# Changing a nanobody one step at a time against a DUF6429 domain-containing protein

The target is a DUF6429 domain-containing protein from an unclassified Elusimicrobiota bacterium; the sequence shown may be one domain of it.

Target sequence: MTENDISEDLFEQELSLLLLYLASWTEGKGLAPRAWRNHRFEILRALTAKGYLFDSKGAKSVHLTAEGVAAAKELEKKYRRAADPARL

Starting nanobody, numbered sequentially along the chain shown: QVQLVEYGGGSVQAGGYLRLSCVASGSISNLYFAGWYRQAPGKERELVASIFRRGSINYADSVKGRFTISRDNAKNTVYLQMNSLKPEDTAVYYCAAVFSRYYPGLYWGQGTQVTVSS

Structure prediction before any mutation:
Amino acid sequence: MTENDISEDLFEQELSLLLLYLASWTEGKGLAPRAWRNHRFEILRALTAKGYLFDSKGAKSVHLTAEGVAAAKELEKKYRRAADPARL
Amino acid sequence: QVQLVEYGGGSVQAGGYLRLSCVASGSISNLYFAGWYRQAPGKERELVASIFRRGSINYADSVKGRFTISRDNAKNTVYLQMNSLKPEDTAVYYCAAVFSRYYPGLYWGQGTQVTVSS
Repeated sequence: MTENDISEDLFEQELSLLLLYLASWTEGKGLAPRAWRNHRFEILRALTAKGYLFDSKGAKSVHLTAEGVAAAKELEKKYRRAADPARL
Repeated sequence: QVQLVEYGGGSVQAGGYLRLSCVASGSISNLYFAGWYRQAPGKERELVASIFRRGSINYADSVKGRFTISRDNAKNTVYLQMNSLKPEDTAVYYCAAVFSRYYPGLYWGQGTQVTVSS
């Protein structure tokens, strides 16, 4: 595994957290957002280990933790700024 | 800087079909992610279909078996083939893409309206 392979895995984790957030829903005010398990298992496991997801055994969806939501919102700003630097 | 433009929206009867195109102003050969999202009035944005650089493809349960995402690098285009359309598919459809891990940016199109009449 090269440095590029490691960087690509970390980038995919970062991007996947953002994408989980963008596809998330809430089932009620104050409840943690949920998202479908539409990502590779290794990515979901890594994000869970980082404290960004909470994953119940056997569920078809995961929850985003408060830390995960906060990180995803910062990623959304980062990716928006990168796509349109004239709006910085 | 890349621009994304959606084409192919319109009005059809239930049971009909449409193909949406998302045309990029630059090469998509380095595409890391492309996705189709939709949003109906008063509802939250929903991921409909996505494709990653490593080849994984995902669909919302509500569209599995009816919709197909694909890409054509030669035409710098990502497609959404929509078959067996239902009134519940009525929404503005947006494409989104990420092209580079070194200068990551999430690019969005301006959206195209799809209306399905019963």

Every structure and every outcome below is a computer model's opinion of the interface, not a laboratory measurement.

1. The first candidate carried the mutation P to M at position 104, in the binder's third binding loop (CDR3). It is predicted to impair binding, so the starting nanobody stayed the working design. P104 had packed on the target's F11 and Y79, and M104 still did. The differences lay elsewhere: the binder's R54 lost its salt bridge with the target's E8, N58 its hydrogen bond to the backbone of N38, and Y107 its packing on A83. One possible reason is that flexible M holds the loop less firmly than rigid P.

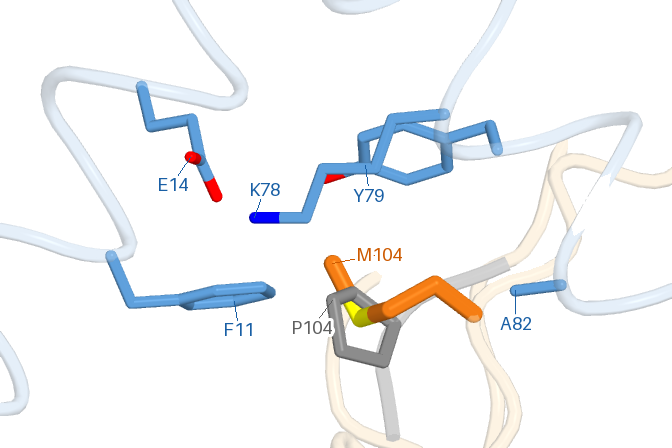
P to M at position 104, with the old side chain in gray, the new one in orange and the target's F11, E14, K78, Y79 and A82 in blue. Dashes in these pictures mark polar contacts in a single prediction; the text follows the consensus of the predictions, so the two can differ.

2. Next came F to L at position 33, in the first binding loop (CDR1). The modelled interaction gets weaker, and the mutation was dropped. F33 sat against the target's L15 and L19, and L33 touched the same two residues. The binder's R45 gained a salt bridge with D84, but N58 lost its bond to the N38 backbone and P104 its packing on F11. L is smaller than F and not aromatic, so it probably fills this greasy spot less fully.

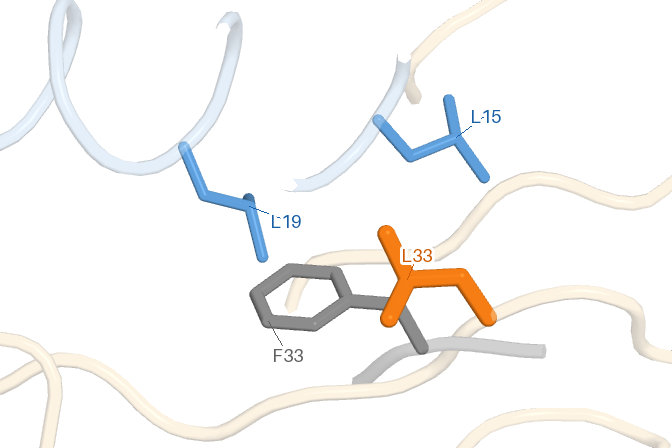
F to L at position 33, beside the target's L15 and L19.

3. This candidate combined four mutations: Y to A at position 32 in CDR1, and G to D at 105, L to A at 106 and Y to L at 107 in CDR3. It is expected to be a much weaker binder, and none was kept. In the working design, Y32 packed on the target's E8 and F11, L106 packed on Y79 and shared a backbone-to-backbone hydrogen bond with it, Y107 packed on A83, and G105 lay close to Y79, A82 and A83. The model could not place the new version reliably, so no replacement contacts can be read. Lost packing is a likely factor, but the blame cannot be divided among the four.

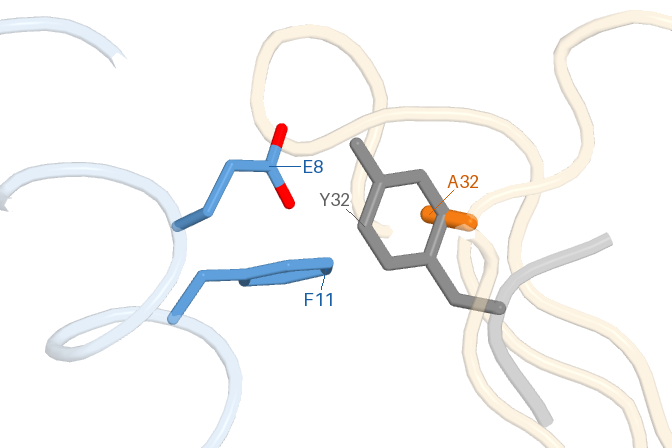
Y to A at position 32, beside the target's E8 and F11.

4. Position 33 was changed again, this time from F to K. The mutation is predicted to weaken binding severely, and the working design did not change. F33 had rested on the target's L15 and L19; with K33, the model gave no trustworthy placement of the binder. The likely problem is a positive charge facing two greasy side chains that offer it no partner.

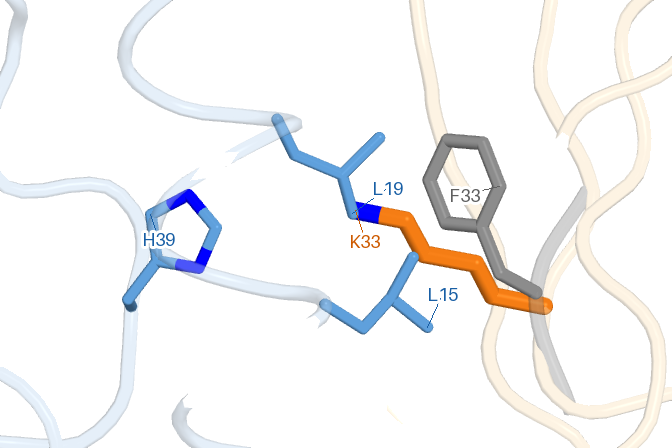
F to K at position 33, laid onto the earlier design's pose, with the target's L15, L19 and H39.

5. R to H at position 54, in the second binding loop (CDR2), is predicted to leave binding about the same, so it was not carried forward. R54 had formed salt bridges with the target's E8 and D9 while sitting near the like-charged R40. H54 made no lasting contact. N58 also lost its bond to the N38 backbone, V98 its packing on Y79, and P104 its packing on F11, while Q1 gained packing on P85. The contacts alone would suggest a loss, so they do not explain this result.

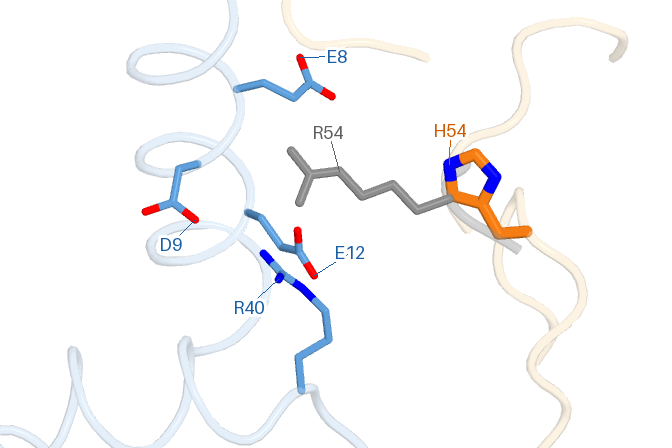
R to H at position 54, near the target's E8, D9, E12 and R40.

6. The mutation G to A at position 105, in CDR3, is predicted to improve binding, and it became part of the working design. G105 had only skimmed the target's Y79, A82 and A83, whereas A105 packed on A82 and A83. Elsewhere, Y37 came to rest on L19, and L47 packed on H39 and used its backbone to hydrogen-bond N38. Against that, R54 lost its salt bridge with E8 and N58 its bond to the N38 backbone. The added methyl group probably suits the small, greasy alanines opposite.

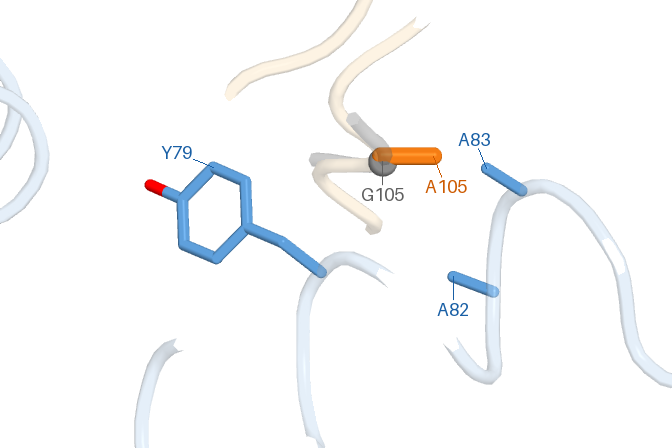
G to A at position 105, beside the target's Y79, A82 and A83.

7. With A105 in place, S to D was tried at position 56, in CDR2. The modelled interaction gets weaker, and S56 was retained. S56 had hydrogen-bonded to the target's E12 and R40. D56 formed a salt bridge with R40 but put its negative charge close to that of E12. The binder's F52 also lost its packing on F11 and L15, and Y37 its packing on L19. Repulsion from E12 may have cost more than the bridge to R40 returned.

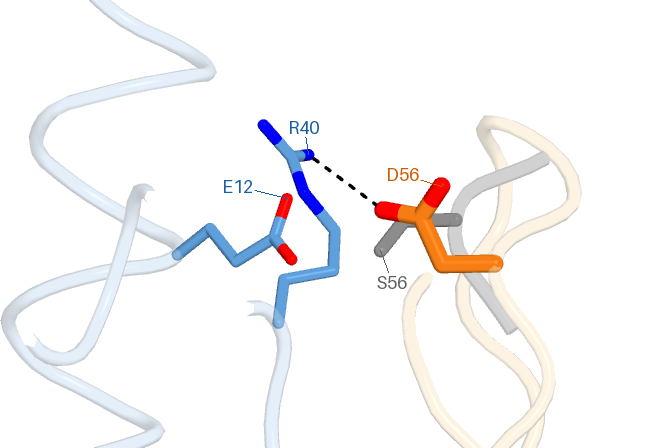
S to D at position 56, near the target's E12 and R40.

8. L to W at position 106, in CDR3, is predicted to impair binding badly, so L106 stayed. That residue had packed on the target's Y79 and paired with it through a backbone-to-backbone hydrogen bond. Once W replaced it, the predicted complex was too uncertain for any contact to be trusted. W is much bulkier than L, and there may simply be no room for it here.

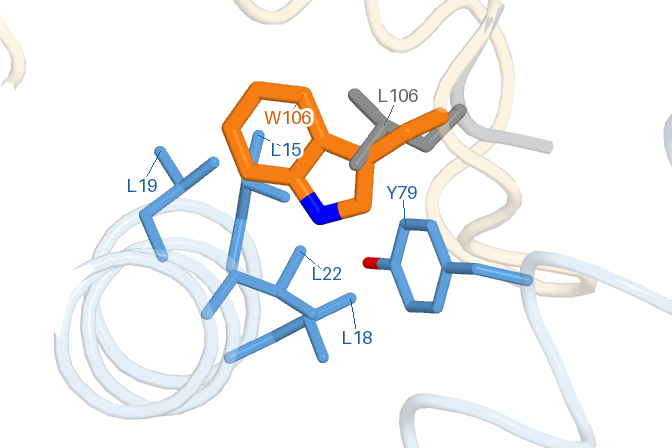
L to W at position 106, laid onto the earlier design's pose, with the target's L15, L18, L19, L22 and Y79.

9. Position 56 came up again, now as S to R. This candidate is expected to be a stronger binder, and R56 joined A105 in the working design. The hydrogen bonds from S56 to the target's E12 and R40 gave way to salt bridges with D9 and E12. R56 also packed on R40, despite their like charges. Y37 lost its packing on L19 and F52 its packing on L15. A positive charge appears to suit the two acidic residues, which fits the poor showing of D56.

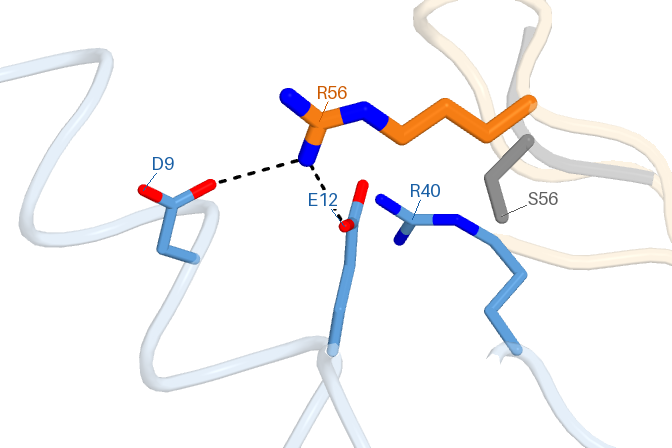
S to R at position 56, near the target's D9, E12 and R40.

10. Y to E at position 102, in CDR3, is predicted to make no real difference, and it was left out. Neither Y102 nor E102 held a steady contact with the target. Nearby, R101 lost a hydrogen bond to S7, while A60 gained packing on N38. A side chain that touches nothing has little direct influence, which is probably why the change went almost unnoticed.

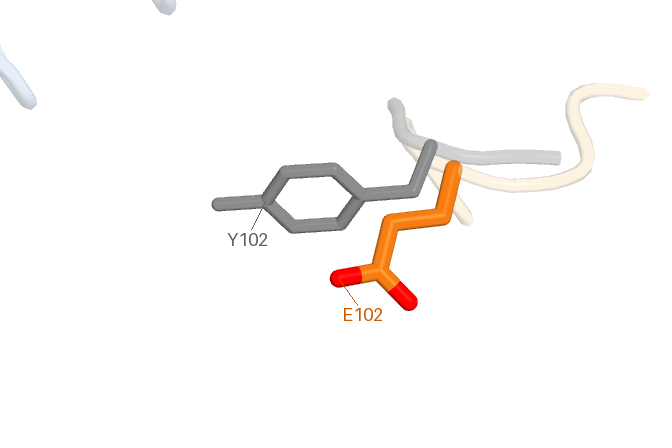
Y to E at position 102, where no target residue is close enough to be drawn.

11. A to G at position 34, in CDR1, is also predicted to leave binding unchanged, and the working design kept A34. Neither residue had a steady target contact, and no other contact was gained or lost. The mutation removes only a methyl group, at a place the target does not appear to reach.

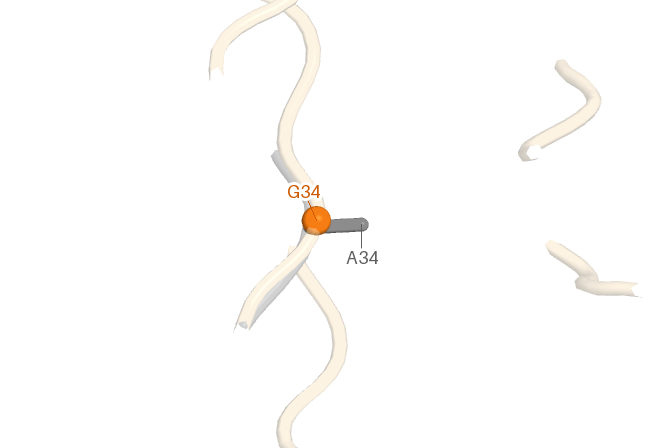
A to G at position 34, where no target residue is close enough to be drawn.

12. R to K at position 53, in CDR2, is predicted to weaken binding greatly, and R53 was kept. R53 had formed a salt bridge with the target's E8; K53 did little more than graze it. R54 also lost its salt bridge with E12, V98 its packing on Y79, and R101 its hydrogen bond to S7. K carries the same positive charge, so charge alone cannot be the reason. The wider, hydrogen-bond-rich head group of R may matter here.

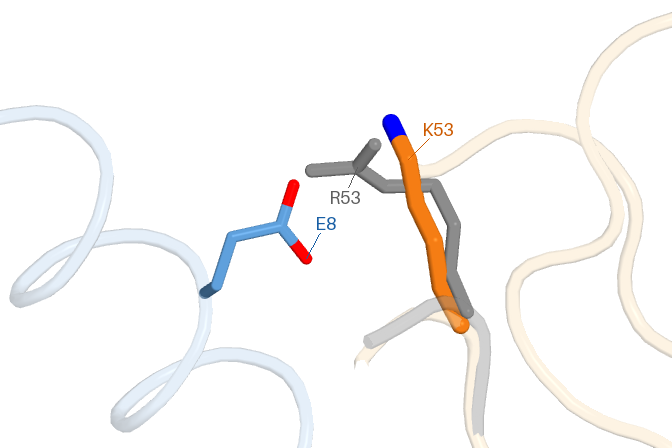
R to K at position 53, beside the target's E8.

13. The mutation Y to R at position 103, in CDR3, is predicted to have almost no effect, so it was not adopted. Y103 had no steady contact with the target, and R103 found none either. The added positive charge seems to have met no lasting partner.

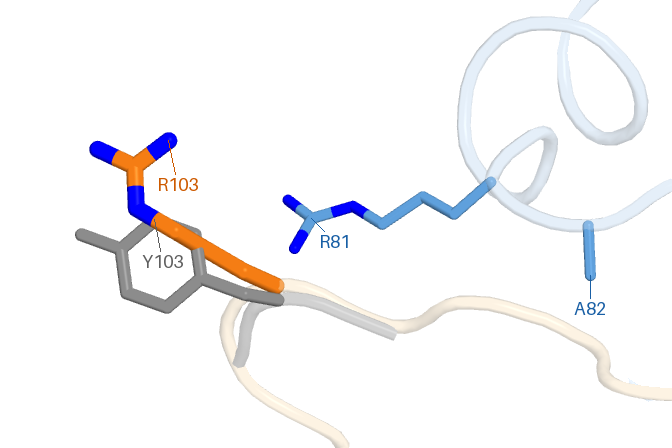
Y to R at position 103, near the target's R81 and A82.

14. At position 56, the working design's R was replaced by Y. The candidate is expected to be a weaker binder, and R56 remained. Its salt bridges with the target's D9 and E12 disappeared, leaving Y56 only its packing on R40. Y32 gained a hydrogen bond to the backbone of E8 and packing on L15, but R54 lost a salt bridge with D5, F52 its packing on F11, and R101 its bond to S7. Y has no charge to offer the acidic pair, the likeliest reason for the drop.

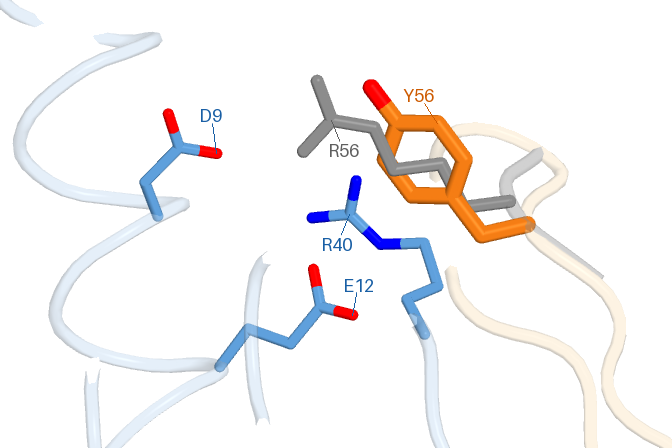
R to Y at position 56, near the target's D9, E12 and R40.

15. S to N at position 100, in CDR3, is predicted to bind about as well as the working design, which therefore stayed as it was. S100 had been only at the edge of contact with the target's F11, and N100 had no steady contact at all. With so little at stake in the first place, a flat result is unsurprising.

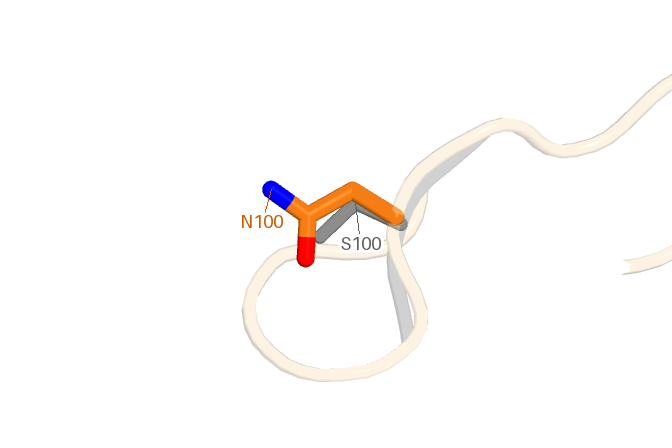
S to N at position 100, where no target residue is close enough to be drawn.

16. Four mutations arrived together: I to D at position 28 and A to G at 34, both in CDR1, and R to H at 56 and Y to F at 59, both in CDR2. The combination is predicted to strengthen binding, and all four entered the working design. H56 gave up the salt bridges of R56 with the target's D9 and E12, but hydrogen-bonded to E12 and R40 and packed on R40. F59 lightly touched N38, while D28 and G34 had no steady contact. Y37 regained its packing on L19, though R54 lost its salt bridge with D5 and V98 its packing on Y79. The contacts do not show which mutation helped; A to G at 34 had been neutral alone.

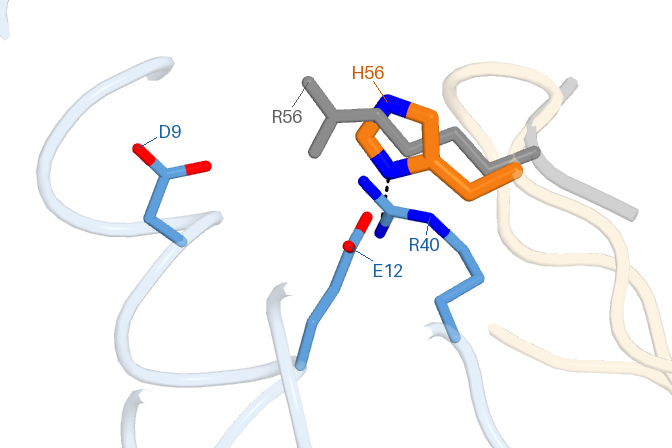
R to H at position 56, near the target's D9, E12 and R40.

17. Another set of four followed: H to S at position 56, F to Y at 59, Y to D at 102 and A to G at 105. It is predicted to impair binding, and the working design was unchanged. S56 kept the hydrogen bonds to the target's E12 and R40 and the packing on R40, and Y59 still touched N38 only lightly. D102 lost a faint contact with N4, and G105 no longer packed on A82 and A83. Losing that packing is a plausible cause, since gaining it had accompanied an improvement, but the set was not tested piece by piece.

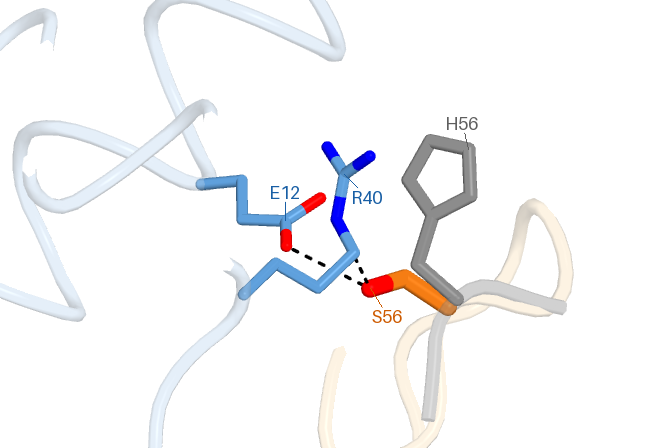
H to S at position 56, near the target's E12 and R40.

18. R to P at position 54, in CDR2, is predicted to weaken binding, and R54 was kept. In the working design, R54 made salt bridges with the target's D9 and E12, packed on E8 and hydrogen-bonded to the backbone of D5. P54 merely brushed E8. Y37 also lost its packing on L19 and F52 its packing on F11, while P104 gained packing on F11. P has neither the charge nor the reach to replace R among these acidic residues.

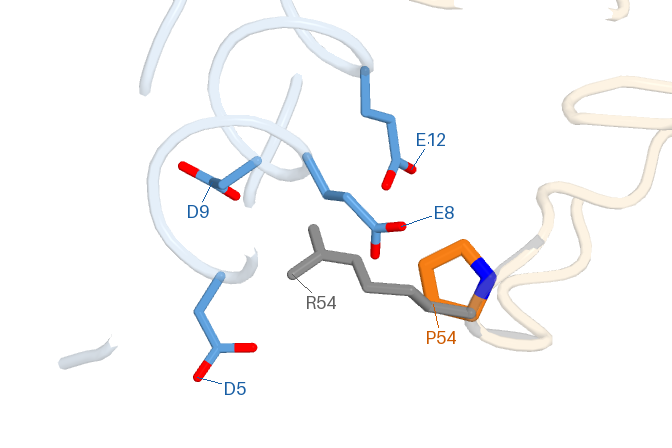
R to P at position 54, near the target's D5, E8, D9 and E12.

The best design overall is therefore the one from candidate 16, which carries D28, G34, H56, F59 and A105. It is predicted to bind far better than the starting nanobody.

Final design: QVQLVEYGGGSVQAGGYLRLSCVASGSDSNLYFGGWYRQAPGKERELVASIFRRGHINFADSVKGRFTISRDNAKNTVYLQMNSLKPEDTAVYYCAAVFSRYYPALYWGQGTQVTVSS

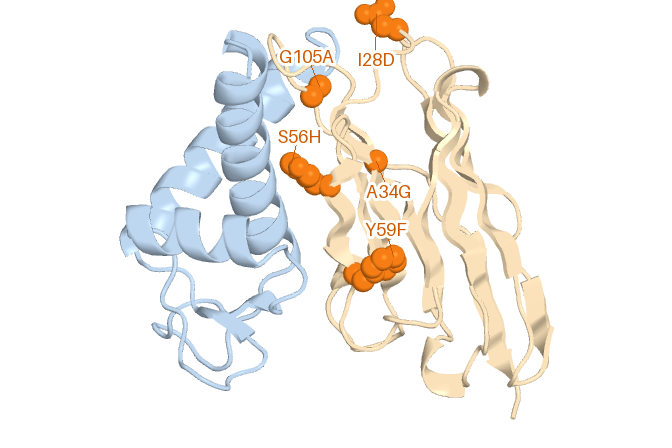
The whole final complex, with the target in pale blue, the binder in pale orange and the side chains that differ from the start as orange spheres.

**What this target wants from a binder**

The predictions favor a binder that matches two kinds of surface. One is greasy, built from the target's F11, L15, L19 and Y79 with A82 and A83 beside them. Here they favor F at position 33, where L was worse and K far worse. They also favor L at 106, where W was far worse, and P at 104 over M. At 105, small A beat G when tested alone.

The other surface is acidic: D5, E8, D9 and E12, with the basic R40 nearby. The predictions strongly favor R at 53, where even K fell far short. R at 54 looks useful but less settled, since H was neutral in the starting design and P was worse in a later one. At 56, R beat S, and D and Y each lost to the residue they replaced. H appeared in the best design, but only alongside other mutations, so its own merit is unproven.

The predictions advise against a charge facing the leucines, extra bulk at 106 and a negative charge beside E12. Positions 34, 100 and 103 tolerated the single changes tried, as did 102 with E, so they offer more freedom than leverage.